# A nanobody against a PUM-HD protein

Our target was a PUM-HD domain-containing protein from Aegilops tauschii subsp. strangulata, possibly just one domain of it: KRKPNYNLEKELAVLWEKMRCRDVNKENRSKLVTEALRKMDGKYFEIAGSHVTARVLQTCVKWCSQPERDAVFVALQPHLLHLSRKKYAVFLVKKLIKLATKKQLALFISSLHGHVASLLRHTIGAAG

We began with this nanobody: QVQLVESGGGLVQVGGSLRLSCVVSGSDISDNDMGWYRQAPGKRREMVADISDEGLPFYAGSVKGRFTISRDNAKKTSYLQMNNVKPEDTGVYYCRLDGDEAYWGQGTQVTVSS

Co-folded model of the target and the binder:
Amino acid sequence: KRKPNYNLEKELAVLWEKMRCRDVNKENRSKLVTEALRKMDGKYFEIAGSHVTARVLQTCVKWCSQPERDAVFVALQPHLLHLSRKKYAVFLVKKLIKLATKKQLALFISSLHGHVASLLRHTIGAAG
Amino acid sequence: QVQLVESGGGLVQVGGSLRLSCVVSGSDISDNDMGWYRQAPGKRREMVADISDEGLPFYAGSVKGRFTISRDNAKKTSYLQMNNVKPEDTGVYYCRLDGDEAYWGQGTQVTVSS
Repeated sequence: KRKPNYNLEKELAVLWEKMRCRDVNKENRSKLVTEALRKMDGKYFEIAGSHVTARVLQTCVKWCSQPERDAVFVALQPHLLHLSRKKYAVFLVKKLIKLATKKQLALFISSLHGHVASLLRHTIGAAG
Repeated sequence: QVQLVESGGGLVQVGGSLRLSCVVSGSDISDNDMGWYRQAPGKRREMVADISDEGLPFYAGSVKGRFTISRDNAKKTSYLQMNNVKPEDTGVYYCRLDGDEAYWGQGTQVTVSS
């Protein structure tokens, strides 16, 4: 029997592959990113721990517009500590911190209760 | 400018192992996702494995458990370890560097023989 979000995850994986096609231009990529984010709207916390969704969201927040990124931040901000402790979602949290505005970073620090340094060190040190 | 050069392809027996490397020149890679794709004759290029700039791998179902993607940002290199290879793994393997634009290598041939 299929998982509750199986069809959504299949659709997201298809969009993820399309936005990464070698022939897609920036305009069409942006439309695909927007569509993927729309399909996840209202469900971010429920699905952010999935391997597929965590990977798709990381790609989307990198390529989306700033208003779209801000919307993802707002949706996930209350859950950041919980997500930072999850196998796949921790990578999304690291990406959000990396892309955060100064204001958003201040909110991340408050939400993570002092764990930001460890997450930032891991993100920065991953190059080594 | 940015160049990707794949290496490590060749002939491998069914059930064997092969390690592919992709070296990037002309850019740092620490903020880029990297991927491996393959194309068999007469088929479309398909994703095999991807690894995010944060280090989270993702695999096509057909290779999960058999292939491992990794990266070494200091060496500007991505690796694809192919274990327990099957005839259907035959094809040209392409490295991809994701960014504002996608960059591709020229490919390396992998041929699985019985």

The site was mostly helical and rich in positive charge, from the target's R20, R55, K62, K95 and K98. Among those charges lay the rings of W16, H51, Y88 and F91. The nanobody met this surface chiefly with CDR2, flanked by CDR1 and CDR3. I number each chain sequentially, without an antibody numbering scheme.

Every structure and binding effect here was a computed prediction, and none was measured. A script chose the changes, always to the binder, and each trial was built on the running best and compared with it.

## CDR2 and the surface around R55

The first trial changed I to S at position 51 and P to A at position 57. I51 had only grazed the target's R55, while P57 made a backbone hydrogen bond with the target's H51. Consider this pair, which tended to leave predicted binding alone, so the starting design stayed. S51 still grazed R55, and A57 kept the hydrogen bond. Presumably neither side chain mattered much here, since a backbone bond can survive a substitution.

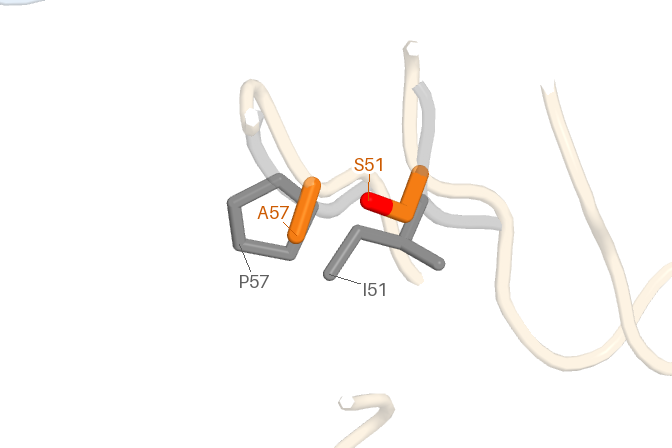
Binder changes I51S and P57A, with old side chains gray and new ones orange; target residues, blue in these close-ups, are too distant to be drawn here. These views use one predicted model apiece and draw its polar contacts as dashes; some don't hold up in repeat predictions, and the text doesn't count them.

Next came D to S at position 50 and I to T at position 51. D50 had rested against the target's W16 and R20 and formed salt bridges with R20 and R55, while I51 was peripheral. The changes left the nanobody a far weaker predicted binder. It could no longer be placed reliably, so I have no new contacts to describe. My suspicion fell on the loss of a negative charge between the arginines, although that change was not isolated.

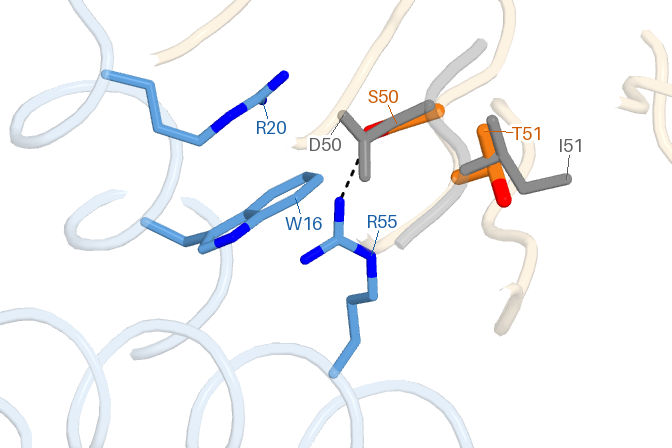
Binder changes D50S and I51T, with target residues W16, R20 and R55.

The third trial changed S to T at position 30, L to W at 56 and F to V at 58. S30 had brushed the target's K98 and A127. L56 lay against H51, R55, Y88 and F91, and F58 against W16, H51, V52 and R55. Engineered into the running best, these changes loosened modelled binding. T30 made no lasting contact. W56 kept the leucine's partners, reached A54 and hydrogen-bonded to H51, but V58 lost H51 and V52. The small valine may have left a gap that the tryptophan could not make up for.

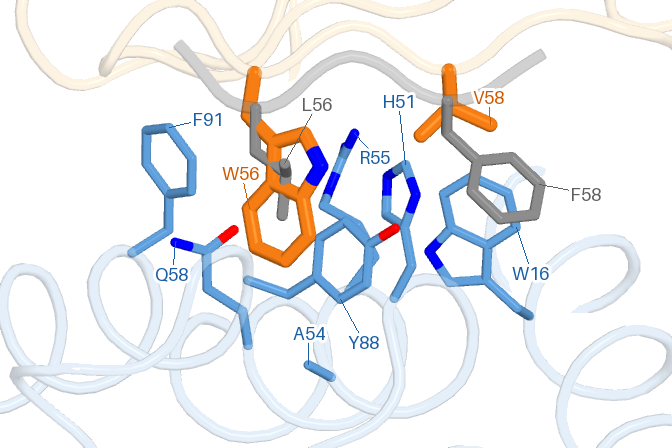
Binder changes L56W and F58V, with target residues including W16, H51, R55, Y88 and F91.

S to T at position 30 then returned, with S to L at position 52, where the serine had skimmed the target's R55 and Q58. This combination tended to leave expected binding where it was, and was not kept. T30 only brushed K98, while L52 settled against R55 and Q58. However, the binder's D33 and D50 lost their salt bridges to R55, and D53 lost its bridge to K98. Better packing and poorer charge pairing may have cancelled out.

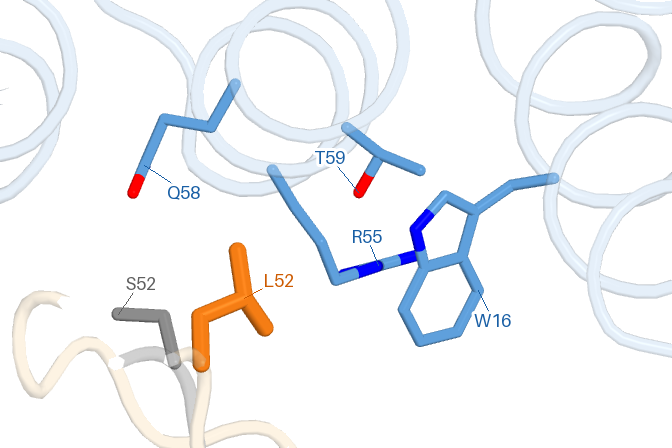
Binder change S52L, with target residues W16, R55, Q58 and T59.

The fifth trial changed D to T at position 53 and F to R at position 58. D53 had paired with the target's K95 and K98, and F58 had covered the patch around W16 and V52. The result was a weaker binder in the prediction. T53 offered just a hydrogen bond to K95. R58 still touched W16 and found a salt bridge with E17, but it also put positive charge near R20 and R55. Both changes made the binder less negative against a positive surface, so either could have hurt.

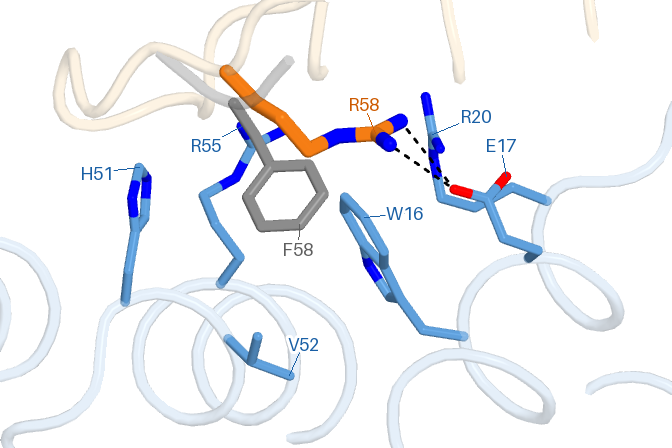
Binder change F58R, with target residues including W16, E17, R20 and R55.

## CDR2 and the nearby lysines

The sixth trial made a single change, E to L at position 54. The glutamate had leaned on the target's F91 and K94 without forming a salt bridge. Introduced into the running best, the leucine tightened predicted binding, and we carried it forward. L54 packed against K94, K95 and T123. Remember that a lysine has a long hydrocarbon stem beneath its charge. A leucine could plausibly cover those stems without the cost of partly burying an unpaired acid.

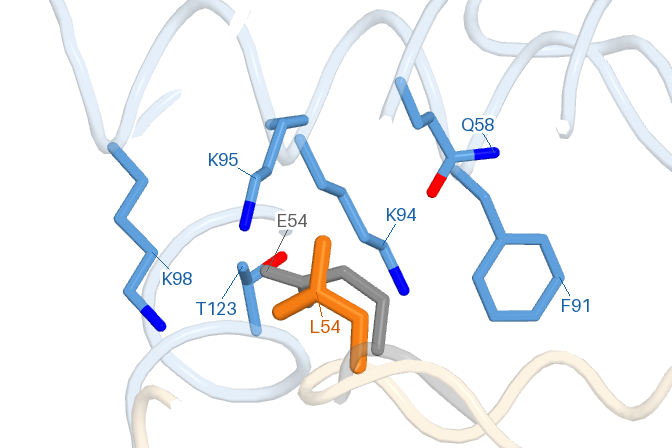
Binder change E54L, with target residues including F91, K94, K95 and T123.

Now consider D to E at position 53, where the aspartate bridged to the target's K95 and K98. This change tended to worsen computed binding. Yet E53 kept both salt bridges and added packing against K95, so the contacts did not explain the result. Perhaps the longer, more flexible side chain cost more to hold in place.

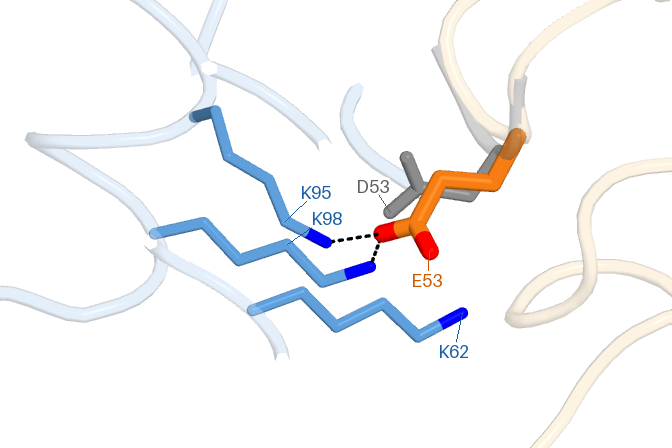
Binder change D53E, with target residues K62, K95 and K98.

The eighth trial changed S to G at position 52, G to E at 55 and F to L at 58. S52 had lightly touched the target's R55 and Q58, G55 had grazed F91, and F58 lay on its usual patch. Together they left a binder predicted to be weaker. G52 merely brushed R55, and E55 found no stable partner. L58 held W16 and H51 but let go of V52 and R55. Reduced coverage was a likely cause, though moving a glycine could also have disturbed the loop.

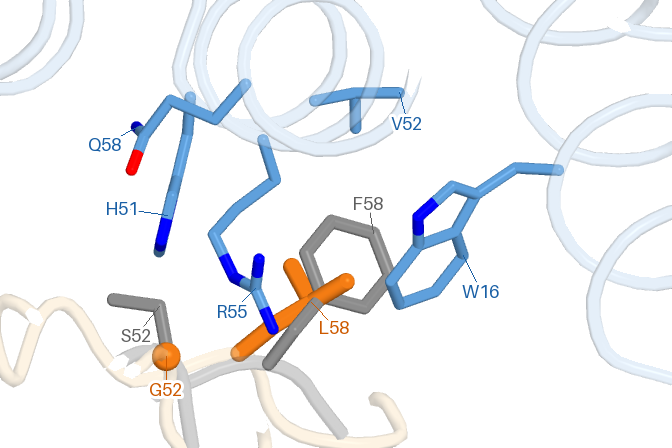
Binder changes F58L and S52G, with target residues W16, H51, V52, R55 and Q58.

## CDR3 and the surface around R20

The ninth trial changed D to F at position 98 and A to S at position 102. In the running best, D98 formed a salt bridge with the target's R20 and touched W63, while A102 had no consistent contact. Built into that design, the pair strengthened modelled binding, and both were kept. F98 lay against R20, and S102 stayed clear of the target. An aromatic ring can pack well on an arginine's flat, charged end, and the binder's D50 still supplied R20 with a counter-charge. That was a plausible explanation, but the two changes were never separated.

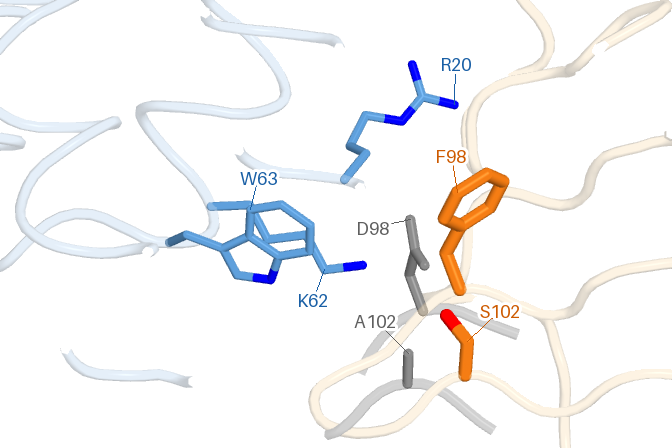
Binder changes D98F and A102S, with target residues R20, K62 and W63.

Then take G to F at position 55 with R to D at position 96. The glycine had just reached the target's F91, and R96 had hydrogen-bonded to the backbone of R20. These changes tended to worsen expected binding. F55 gained no real packing, while D96 traded the backbone bond for a salt bridge with R20. Elsewhere, the binder's L56 lost its backbone bond to R55, and D100 lost its bridge to R29. The new charge pair may not have repaid those losses, or CDR2 may have needed its glycine.

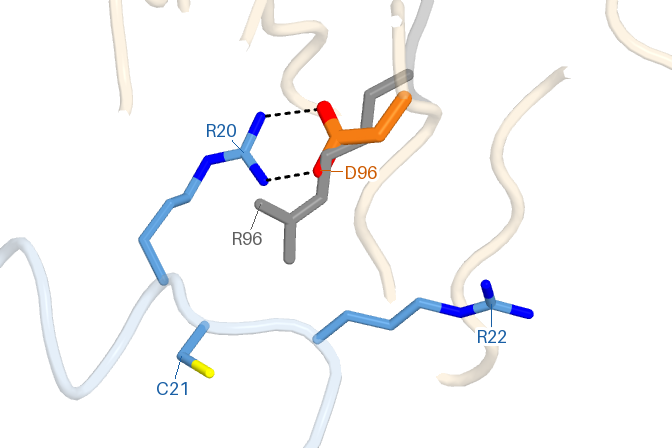
Binder change R96D, with target residues R20, C21 and R22.

The eleventh trial changed D to E at position 50 and D to Q at position 100. D50 had bridged to the target's R20 and R55, and D100 to K26 and R29. This left a much weaker predicted binder, with no dependable placement on the target. Glutamate preserved the charge at 50, so I suspected that reach mattered there too. Still, the charge removed at 100 could have contributed.

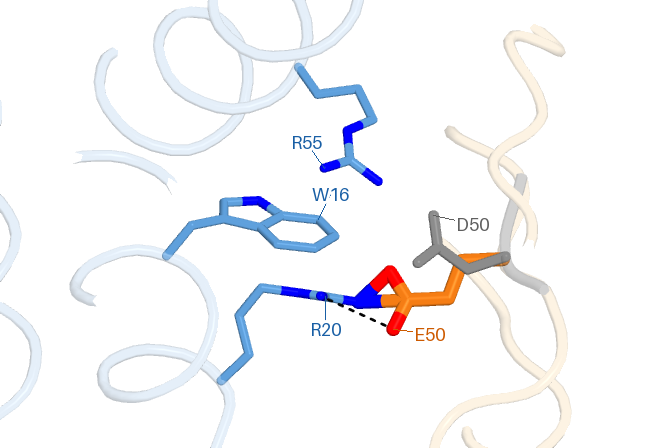
Binder change D50E, with target residues W16, R20 and R55.

## CDR1, CDR2 and their neighbors

The twelfth trial changed N to W at position 32, G to I at 55 and F to I at 58. N32 and G55 had made glancing contact with the target's K62 and F91, respectively, and F58 had spanned W16, H51, V52 and R55. Engineered into the running best, the set sharply loosened predicted binding. W32 packed against K62, but I55 made no lasting contact, and I58 lost W16 and V52. Branched isoleucine was probably a poor substitute for a flat ring, and may also have strained the loop at 55.

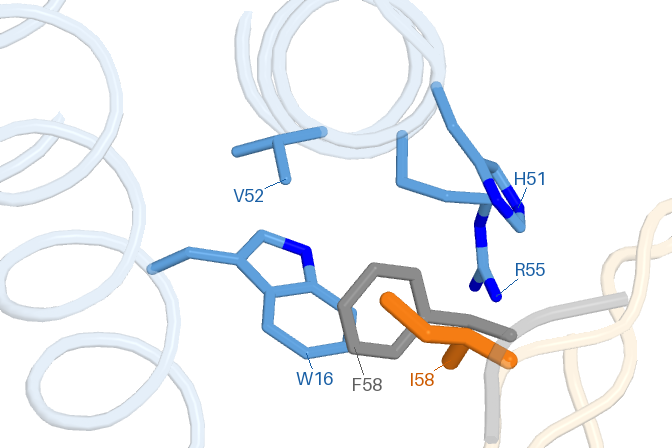
Binder change F58I, with target residues W16, H51, V52 and R55.

Consider next D to Y at position 31 and G to H at position 99. D31 had a salt bridge with the target's K98 and a backbone hydrogen bond with K62, while G99 skimmed R29 and W63. The pair tended to reduce computed binding. Y31 kept the backbone bond but only packed against K98, and H99 added nothing. The binder's F58 also slipped off V52, and D100 lost its bridge to R29. K98 may have been better served by an acid than by a ring.

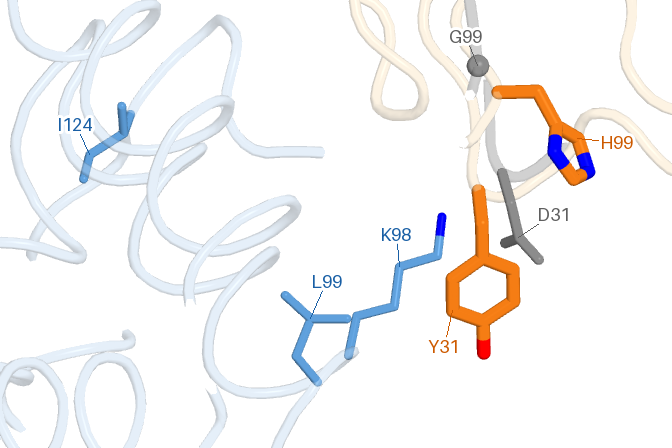
Binder changes D31Y and G99H, with target residues K98, L99 and I124.

The fourteenth trial changed N to D at position 32, S to N at 52 and L to M at 56. N32 had grazed the target's K62, and S52 had grazed R55 and Q58. L56 had nestled among H51, R55, Y88 and F91. The three changes gave a stronger predicted binder, which became the running best. D32 still only grazed K62, and M56 kept the leucine's contacts, while N52 packed against R55 and hydrogen-bonded to Q58. The binder's D33 also gained a bridge to R20, and L54 reached F91. Asparagine's polar fit and the extra negative charge may both have helped, but I could not credit any one change.

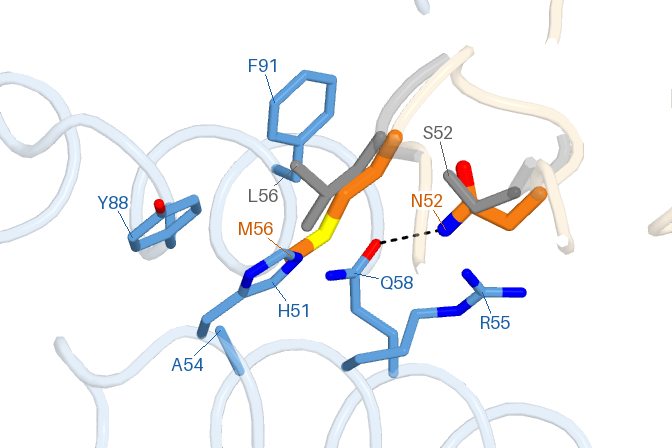
Binder changes L56M and S52N, with target residues including H51, R55, Q58, Y88 and F91.

The fifteenth trial changed D to Y at position 50 and F to W at position 58. D50 had paired with the target's R20 and R55, and F58 had packed on W16, H51, V52 and R55. Placed in the running best, these changes greatly loosened modelled binding. The nanobody shifted, leaving Y50 against W16 and W58 against R55 alone. The binder's D33 lost its salt bridges as well. Two enlarged side chains probably crowded the center while removing a useful charge.

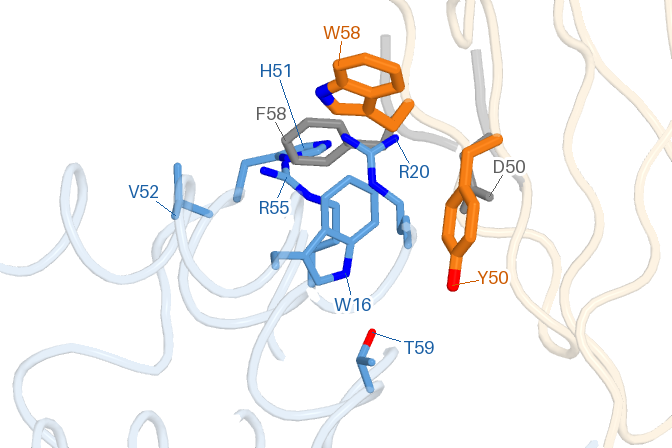
Binder changes D50Y and F58W, with target residues including W16, R20, V52 and R55.

## What this target wants

The best design overall came from the fourteenth trial: QVQLVESGGGLVQVGGSLRLSCVVSGSDISDDDMGWYRQAPGKRREMVADINDLGMPFYAGSVKGRFTISRDNAKKTSYLQMNNVKPEDTGVYYCRLFGDESYWGQGTQVTVSS

It carried D32, N52, L54, M56, F98 and S102. It was predicted to bind far better than the start, and its interface was modelled with confidence.

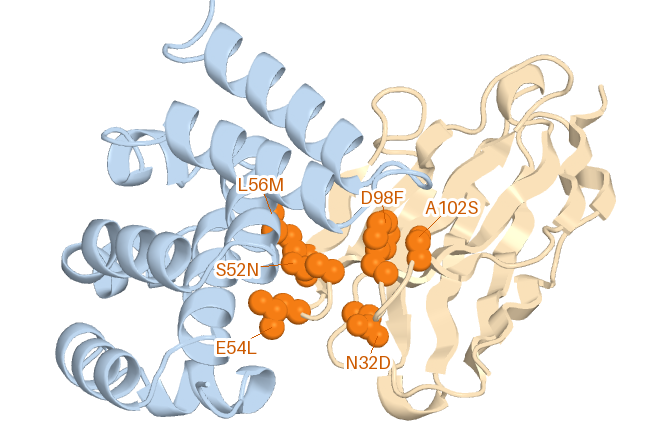
The final complex, with the target pale blue, the binder pale orange and side chains that differ from the start as orange spheres.

The predictions favored short acids where salt bridges formed: the binder's D33 and D50 facing the target's R20 and R55, D53 facing K95 and K98, and D31 facing K98. They also favored phenylalanine at 58, across W16, H51, V52 and R55. Every trial that replaced D50 or F58 fared worse, although each included other changes.

Around that core, the predictions favored leucine at 54 against the lysine stems, and a hydrophobic residue at 56 beside Y88 and F91. With less certainty, they supported asparagine at 52 for Q58, phenylalanine at 98 against R20, and keeping R96 and G55.

They argued against lengthening the acid at 53, resizing the residues at 50 and 58, and putting positive charge at 58 near the target's arginines. Even on this positive surface, they favored acids of the right reach in particular places, with nonpolar packing in between.